The binder covers one continuous patch of its target, putative 8-oxo-dGTP diphosphatase YtkD from Clostridia: exposed strand edges, a short helical stretch and the loops between them. The patch mixes greasy side chains with lysines on one side and a cluster of acidic residues on the other. The chain shown may be one domain of the protein. All structures and outcomes here are computed, and nothing has been measured in the laboratory.

Target sequence: MVKFYDSVDDSLLKFAVIFAMYDGKYIFCKHKQRDTFEIPGGHREENETIDDTAKRELYEETGAVDFEIEPVGVYSVTEKDNFNGAETFGMLYYANIRSFETELHSEIEKIIITDKVPENWTYPTIQPDIFQYVLNYLKKERMI

Starting binder sequence: MDEAEEIIRLARADTPEALEVLGEIAARRFRRWEERPPVIELDRDEAGLYWIGRLLDEDGVTVSELSPRQRRFMREYLLRQAEEELRRRR

Backbone model:
Amino acid sequence: MVKFYDSVDDSLLKFAVIFAMYDGKYIFCKHKQRDTFEIPGGHREENETIDDTAKRELYEETGAVDFEIEPVGVYSVTEKDNFNGAETFGMLYYANIRSFETELHSEIEKIIITDKVPENWTYPTIQPDIFQYVLNYLKKERMI
Amino acid sequence: MDEAEEIIRLARADTPEALEVLGEIAARRFRRWEERPPVIELDRDEAGLYWIGRLLDEDGVTVSELSPRQRRFMREYLLRQAEEELRRRR
């Protein structure tokens, strides 16, 4: 079950998720093993702020170098199959990417640039809701 | 005659004139990515070339205005891809 908040105590924030755009189009990542799409993001590491996590994960997942990024809210997930399952929290960001790195890699990670919302999500019970929440926020604030 | 063979020749020549032609190739690849169905799928190196191609095609940047790092990346990436294409043909 996914819930949304304006803010929570920083110590609860374990993930950063970045609704990323480039040139008016959405940016997604392709799952390495499945033919599915996901929103850029990842787990907070020790000794970094949640903002540091968002910037690092955006770079690691997309190769974005020059970008603007800002928080837009918080989400939480509770596992349905665990009666004592803990609520886990992530910070939601909007990023406007202006450039990608220009350096050769041997990695085969894929990014997706599109003006269409994918139908085959890696996390179909979570990420469509997150995507729509951030999209609605951005339209309401006239940011897009 | 063949684009892969021409790219290799141009990349190895590494003259300003050769780099201008490689820039035209990068710009053309950007346009082709933009003309595909609504989903553009790129690896990290392709994303870098996509951005350079946009600079050259849409933003009016010339090859001489690219940074040395951007020019080197464009040349080396196109060379690598052309060499891989010829290897697949034997």
């Amino acid at each position: 079950m996914v819930k949304f908040y304006d803010s929570v105590d920083d110590s609860l924030l374990k993930f950063a998720v970045i609704f990323a755009m480039y040139d008016g189009k959405y940016i997604f990542c392709k799952h390495k093993q499945r033919d599915t799409f996901e929103i850029p993001g990842g787990h907070r590491e020790e000794n970094e702020t949640i903002d540091d996590t968002a910037k690092r994960e955006l770079y690691e997942e997309t190769g974005a170098v020059d970008f603007e990024i800002e928080p837009v809210g918080v989400y939480s997930v509770t596992e349905k199959d665990n009666f004592n399952g803990a609520e886990t929290f992530g910070m939601l960001y909007y990023a406007n990417i202006r450039s990608f790195e220009t350096e050769l890699h041997s990695e085969i990670e894929k990014i997706i640039i599109t003006d269409k919302v994918p139908e085959n999500w890696t996390y179909p019970t979570i990420q469509p809701d997150i995507f729509q929440y951030v999209l609605n926020y951005l339209k309401k604030e006239r940011m897009i | 005659m063949d684009e892969a063979e021409e790219i290799i020749r141009l990349a190895r020549a590494d003259t300003p004139e050769a780099l201008e032609v490689l820039g035209e190739i990068a710009a053309r690849r950007f346009r082709r990515w933009e003309e595909r169905p609504p989903v553009i799928e790129l690896d990290r190196d392709e994303a870098g070339l996509y951005w350079i191609g946009r600079l050259l095609d849409e933003d009016g940047v010339t090859v001489s205005e690219l940074s040395p790092r951007q020019r080197r990346f464009m040349r080396e990436y196109l060379l690598r891809q052309a060499e891989e294409e010829l290897r697949r043909r034997r």

The binder is a 90-residue helical protein with one strand at the interface. That strand (Val39 to Asp43) pairs with the target strand around Ile111 and Ile113, and its Glu41 forms a salt bridge with target Lys30. In helix 3, Arg44 reaches target Glu101 and Glu109, Ala47 and Trp51 meet Phe100, Tyr50 covers Tyr22 and Ile113, and Arg54 pairs with Asp23. In helix 4, Arg69, Phe73, Tyr77 and Arg80 line the target loop from Thr102 to His105. At the end of helix 2, Glu34 pairs with Lys25. Each mutant below is compared with the incumbent, the best design so far, and replaces it only if predicted to be better.

The first mutant carries one swap, Glu34 to Tyr, and it is predicted to be strongly damaging. In the incumbent, Glu34 makes a salt bridge with target Lys25. The model of the mutant settles on no reliable pose, so no new contact can be read. Tyrosine has no negative charge to offer the lysine, which probably contributes.

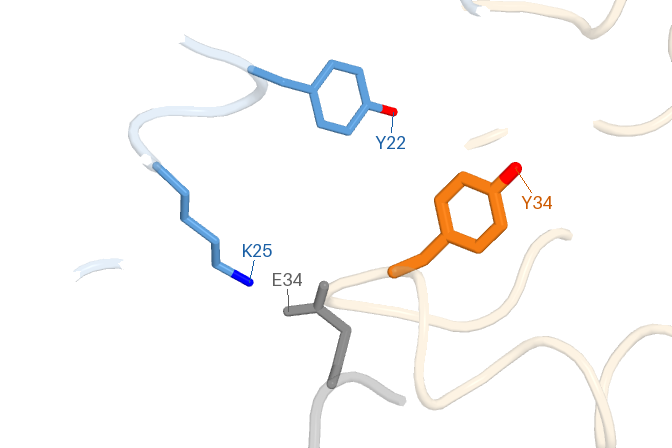
Glu34 to Tyr, with the old side chain in gray, the new one in orange and target residues Tyr22 and Lys25 in blue. These views use one predicted model apiece and draw its polar contacts as dashes; the text follows the consensus of the predictions, so the two can differ.

The next mutant combines Glu34 to Ala, Arg69 to Ser and Phe73 to Leu, and is predicted to be damaging. Ala34 and Ser69 keep no steady contact with the target, so the salt bridges to Lys25 and Glu103 disappear, while Leu73 retains only Glu103 of the Thr102, Glu103 and Leu104 surface that Phe73 covers. The binder also shifts, and Glu41 gains a salt bridge with Lys110. Lost charge pairing likely matters, but the three swaps cannot be separated.

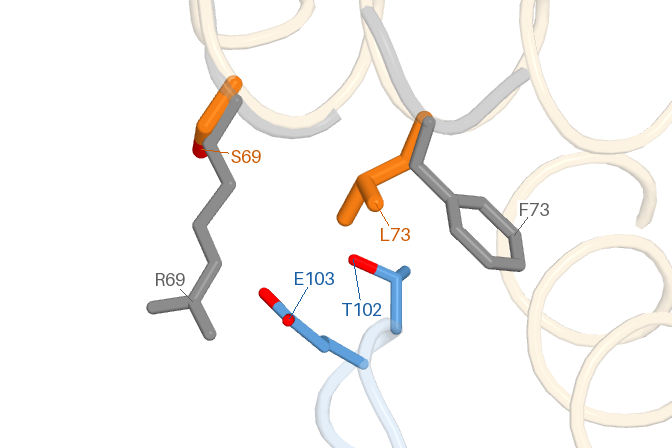
Phe73 to Leu and Arg69 to Ser, with the old binder laid onto the new pose, beside target residues Thr102 and Glu103.

Ala47 to Asp, a single swap in helix 3, is predicted to be strongly damaging. Ala47 sits against target Phe100 and Ile111, and the mutant yields no dependable pose. A likely reason is that a charged side chain is poorly suited to this greasy spot.

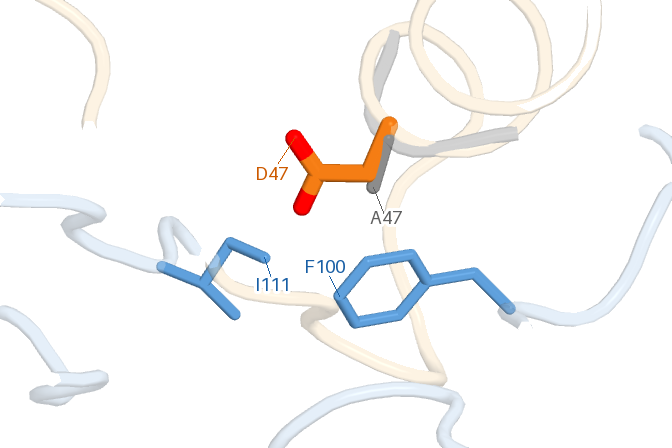
Ala47 to Asp, with the mutant laid onto the earlier design's pose, beside target residues Phe100 and Ile111.

Ile52 to Asn, also in helix 3, is predicted to be strongly damaging. Ile52 touches target Thr102, and again the mutant's placement is unreliable. The polar amide may fit less well than an apolar side chain, though one modest contact hardly accounts for so large an effect.

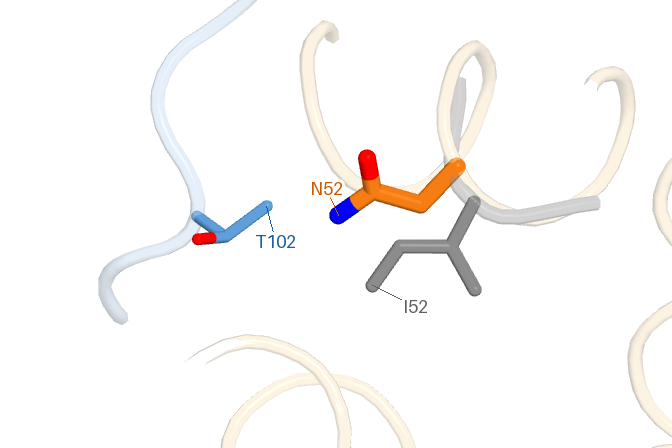
Ile52 to Asn, with the mutant laid onto the earlier design's pose, beside target residue Thr102.

Arg54 to Ile is likewise predicted to be strongly damaging. Arg54 lies over target Asp23 and forms a salt bridge with it; the mutant has no trustworthy pose. Isoleucine cannot answer the aspartate's charge, which is the probable cost.

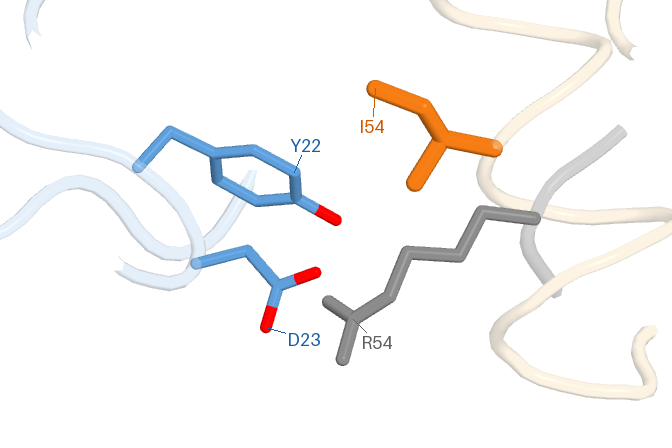
Arg54 to Ile, beside target residues Tyr22 and Asp23.

Gln70 to Gly, in helix 4, is predicted to be strongly damaging even though Gln70 makes only marginal contact with target Thr102. The interface does not explain this. Glycine tends to loosen helices, so the harm may lie within the binder itself; the mutant's pose is not reliable.

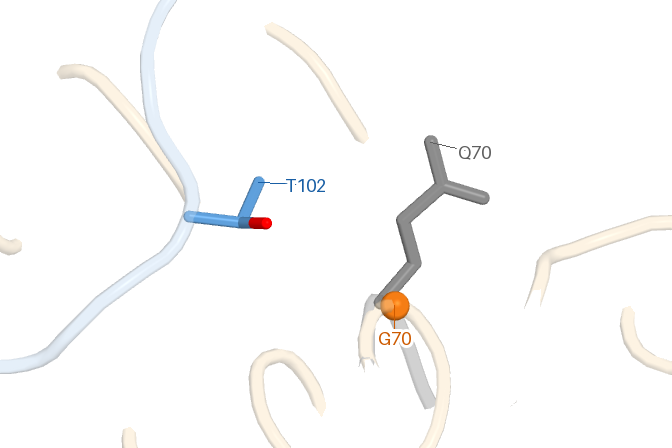
Gln70 to Gly, with the mutant laid onto the earlier design's pose, beside target residue Thr102.

A triple mutant, Glu41 to Gln, Arg44 to Tyr and Arg54 to Val, is predicted to be damaging, and the binder adopts a different pose. Gln41 leaves Lys30 and Lys110 for Lys25 and Ile113, Tyr44 moves from the acidic Glu101 and Glu109 to Asp115 and Lys116, and Val54 only grazes Phe37 instead of pairing with Asp23. All three swaps remove a charge that has an opposite partner on the target, a plausible shared cause.

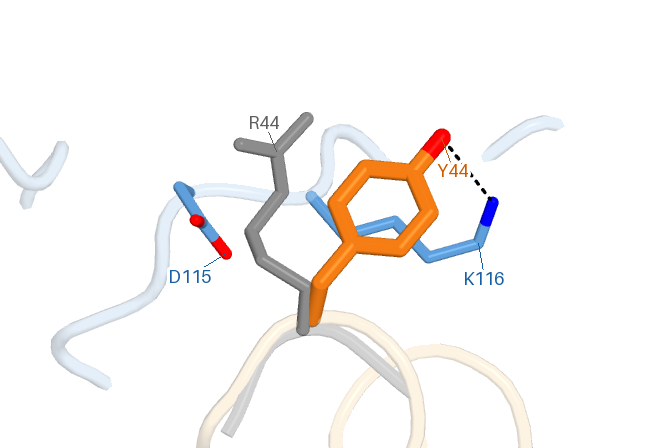
Arg44 to Tyr, with the old binder laid onto the new pose, beside target residues Asp115 and Lys116.

Glu41 to Met, Asp45 to Tyr and Tyr50 to Gly together are predicted to be strongly damaging. Met41 still touches Lys30 and Ile112 but forfeits the salt bridge. Tyr45 keeps Leu104 and His105 and adds Ile108 and Glu107, whereas Gly50 has no steady contact where Tyr50 covered Tyr22 and Ile113. Losing that aromatic surface is a likely contributor, though the trio hides each swap's share.

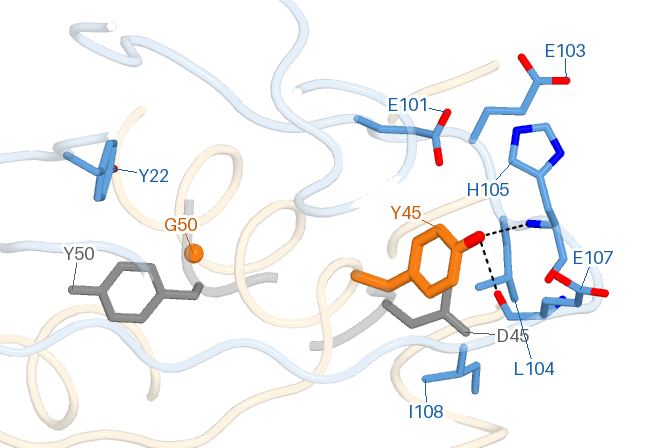
Asp45 to Tyr and Tyr50 to Gly, beside target residues Tyr22, Glu101, Glu103, Leu104, His105, Glu107 and Ile108.

Asp45 to Asn, Trp51 to His and Ile52 to Leu together are predicted to be advantageous, and this mutant becomes the incumbent. Asn45 keeps its side-chain hydrogen bond to the backbone of target His105. His51 gives up Phe100 and Thr102 for a hydrogen bond to Tyr22, still touching Ser99, and Leu52 stays on Thr102. The new polar contact with Tyr22 may help, but the gain belongs to the set, not to any one swap.

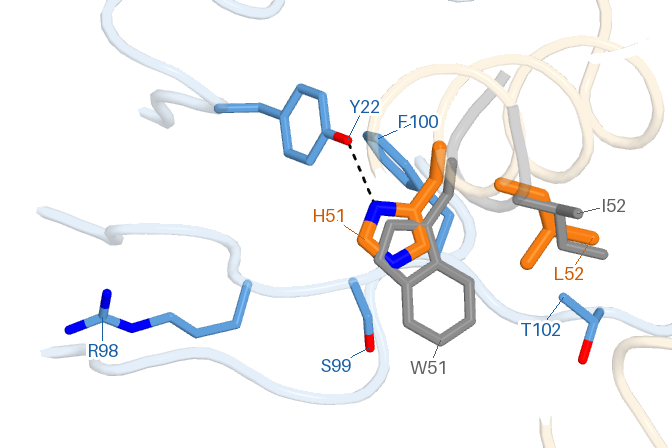
Trp51 to His and Ile52 to Leu, beside target residues Tyr22, Arg98, Ser99, Phe100 and Thr102.

Asp43 to Thr, a single swap on the binder's strand, is predicted to be advantageous and is carried forward. Asp43 lies against target Ile108 and Lys110; Thr43 keeps Lys110 and meets Glu107 instead. A neutral side chain probably sits more easily beside that glutamate than an acidic one. Nearby, Arg44 regains contact with Thr62 and Asn45 with His105.

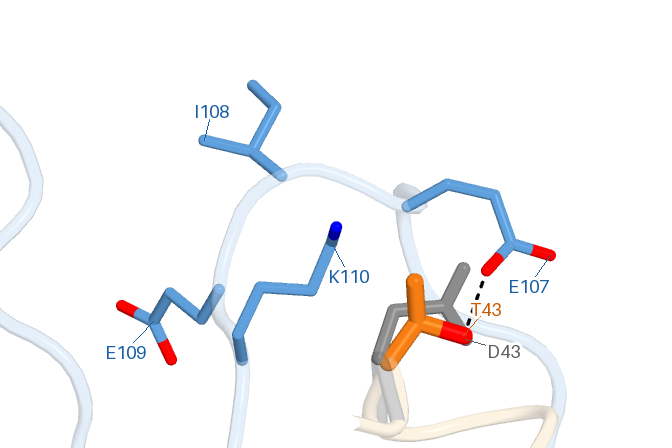
Asp43 to Thr, beside target residues Glu107, Ile108, Glu109 and Lys110.

Ile40 to Leu is predicted to be damaging. Both side chains touch target Ile113, and the backbone pairing with that residue survives. Contacts alone therefore do not explain the loss; isoleucine's greater preference for strands is one possible reason.

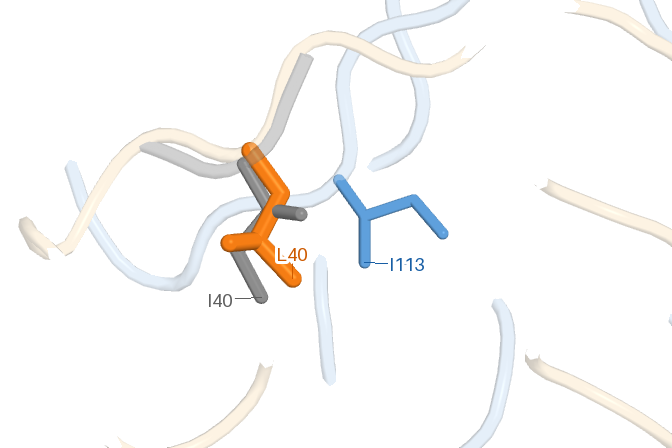
Ile40 to Leu, beside target residue Ile113.

Val39 to Trp, Arg44 to Tyr and Arg54 to Met together are predicted to be strongly damaging. Trp39 keeps Phe37 and Ile112 and adds Thr114, and Tyr44 also touches more of the target, including Glu60 and Glu61. Yet the salt bridge from Arg44 to Glu101 is gone, and Met54 keeps Tyr22 but loses Asp23. More contact evidently does not compensate here, perhaps because two positive charges are missing from an acidic surface.

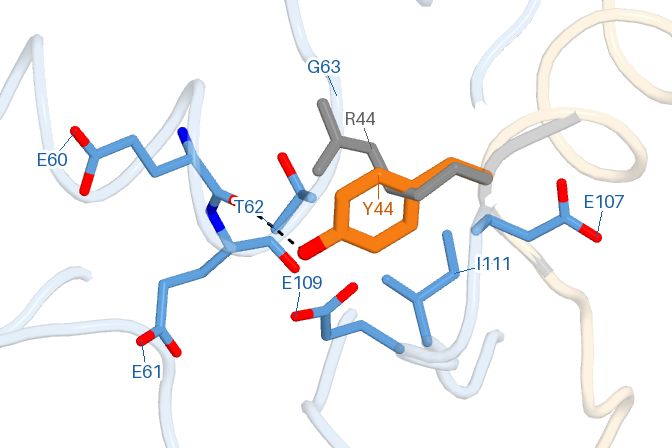
Arg44 to Tyr, beside target residues Glu60, Glu61, Thr62, Gly63, Glu107, Glu109 and Ile111.

Leu42 to Ile, Leu52 to Thr and Phe73 to Tyr together are predicted to be strongly damaging. The incumbent's residues touch Ile113, Thr102 and the Thr102 to Leu104 stretch of the target, respectively. No reliable pose emerges, so the contacts cannot say which swap is responsible.

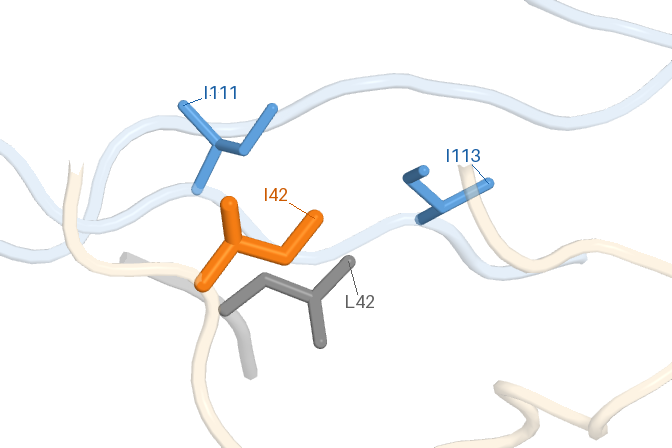
Leu42 to Ile, beside target residues Ile111 and Ile113.

Glu41 to Thr, Arg44 to Asn and Phe73 to Leu together are predicted to be strongly damaging. Thr41 still lies on Lys110 and Ile112 but cannot form the salt bridges to Lys30 and Lys110. Asn44 contacts Glu109 and loses Glu101, and Leu73 reaches only Glu101. The vanished charge pairs offer a reasonable explanation for the set as a whole.

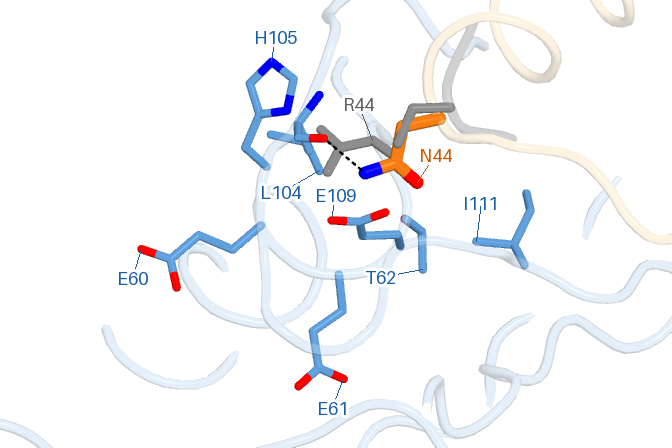
Arg44 to Asn, beside target residues Glu60, Glu61, Thr62, Leu104, His105, Glu109 and Ile111.

Val39 to Thr, Tyr77 to Phe and Arg80 to Met together are predicted to be tolerated, with no clear change, so the incumbent stays. Thr39 trades Phe37 and Ile112 for a hydrogen bond to Thr114. Phe77 keeps Leu104 but loses its hydrogen bond to Glu107, and Met80 drops its contacts with His105 and Glu107. Gains and losses may offset one another, or these positions may simply matter less.

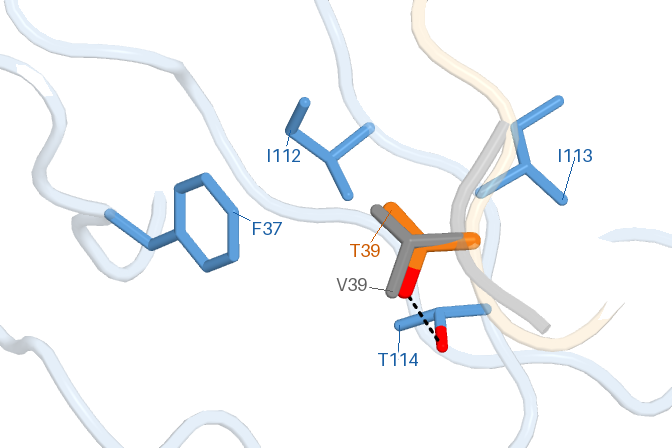
Val39 to Thr, beside target residues Phe37, Ile112, Ile113 and Thr114.

Tyr50 to Asn, a single swap, is predicted to be strongly damaging. Tyr50 covers target Tyr22 and Ile113, while Asn50 has only a marginal touch on Tyr22. The small polar side chain probably cannot replace the broad aromatic one.

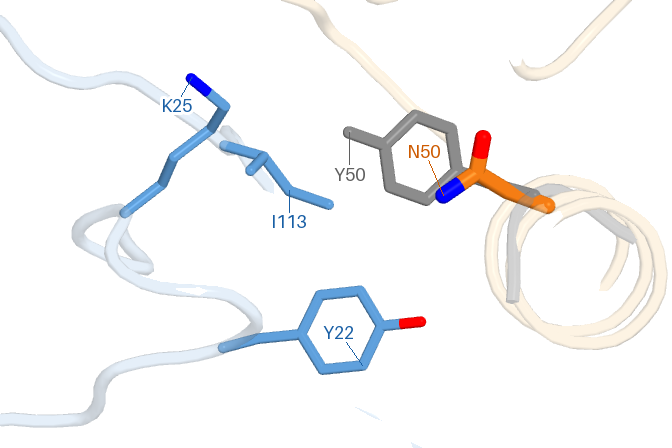
Tyr50 to Asn, beside target residues Tyr22, Lys25 and Ile113.

Ala47 to Ile, His51 to Leu and Glu58 to Gln together are predicted to be damaging. Ile47 adds Ile113 to its contacts, and Leu51 adds Phe100 but loses the hydrogen bond to Tyr22. Gln58 removes a negative charge close to Asp23, which might have been expected to help. The loss of polar contact at Tyr22, where Arg54 also gives up a hydrogen bond, is a possible cause.

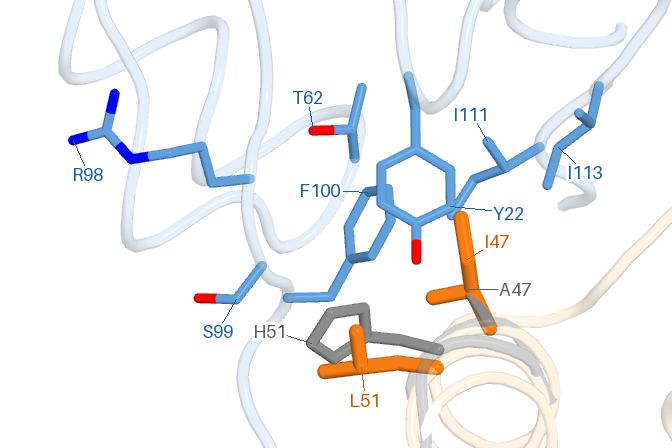
His51 to Leu and Ala47 to Ile, beside target residues Tyr22, Thr62, Arg98, Ser99, Phe100, Ile111 and Ile113.

Glu41 to Asp, Arg44 to Trp and Tyr77 to Arg together are predicted to be strongly damaging. Asp41 keeps both lysine salt bridges, and Arg77 gains one with Glu107. Trp44 spreads over Glu60, Glu61, Thr62, Gly63, His105 and Glu109 but no longer pairs with Glu101. Losing arginine's charge at position 44 may outweigh the added contact, though the trio leaves this unproven.

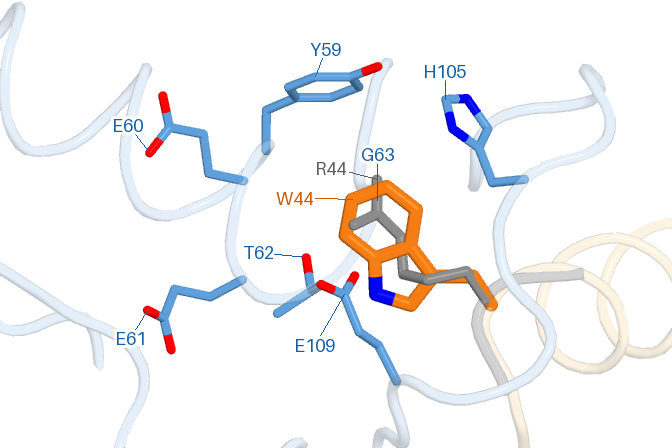
Arg44 to Trp, beside target residues Tyr59, Glu60, Glu61, Thr62, Gly63, His105 and Glu109.

The best design is therefore the incumbent carrying Asp43 to Thr, Asp45 to Asn, Trp51 to His and Ile52 to Leu, and it is predicted to be far better than the starting binder.

Best binder sequence: MDEAEEIIRLARADTPEALEVLGEIAARRFRRWEERPPVIELTRNEAGLYHLGRLLDEDGVTVSELSPRQRRFMREYLLRQAEEELRRRR

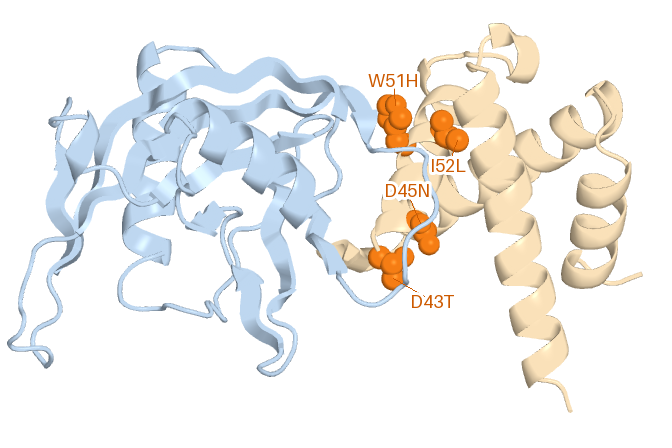
The whole final complex, with the target in pale blue, the binder in pale orange and the side chains that differ from the start as orange spheres.

For this target, the predictions favor a binder whose charges answer those on the surface. An acidic residue at position 34 suits Lys25, and arginine at 54 suits Asp23; single swaps support both. Glutamate at 41, facing Lys30 and Lys110, and arginine at 44, facing Glu101, are also favored, but every replacement there was tried alongside other swaps. Position 43 prefers neutral threonine to aspartate.

The greasy contacts need matching shapes. The predictions favor a small apolar residue at 47, an aromatic at 50, isoleucine at 40 and an apolar residue at 52, where leucine belongs to an advantageous set. Histidine at 51 and asparagine at 45 come from that same set, so their separate value is unknown. Phenylalanine at 73 is best kept, although its replacements were never isolated. Positions 39, 77 and 80 seem more forgiving, at least toward threonine, phenylalanine and methionine together.

The clearest things to avoid are a charge at 47, asparagine at 50 or 52, an uncharged residue at 34 or 54, and glycine at 70 in helix 4. Extra contact area is no safe substitute for a lost charge pair: the larger aromatics at 44 touch plenty of target, yet every mutant carrying one is predicted to be worse.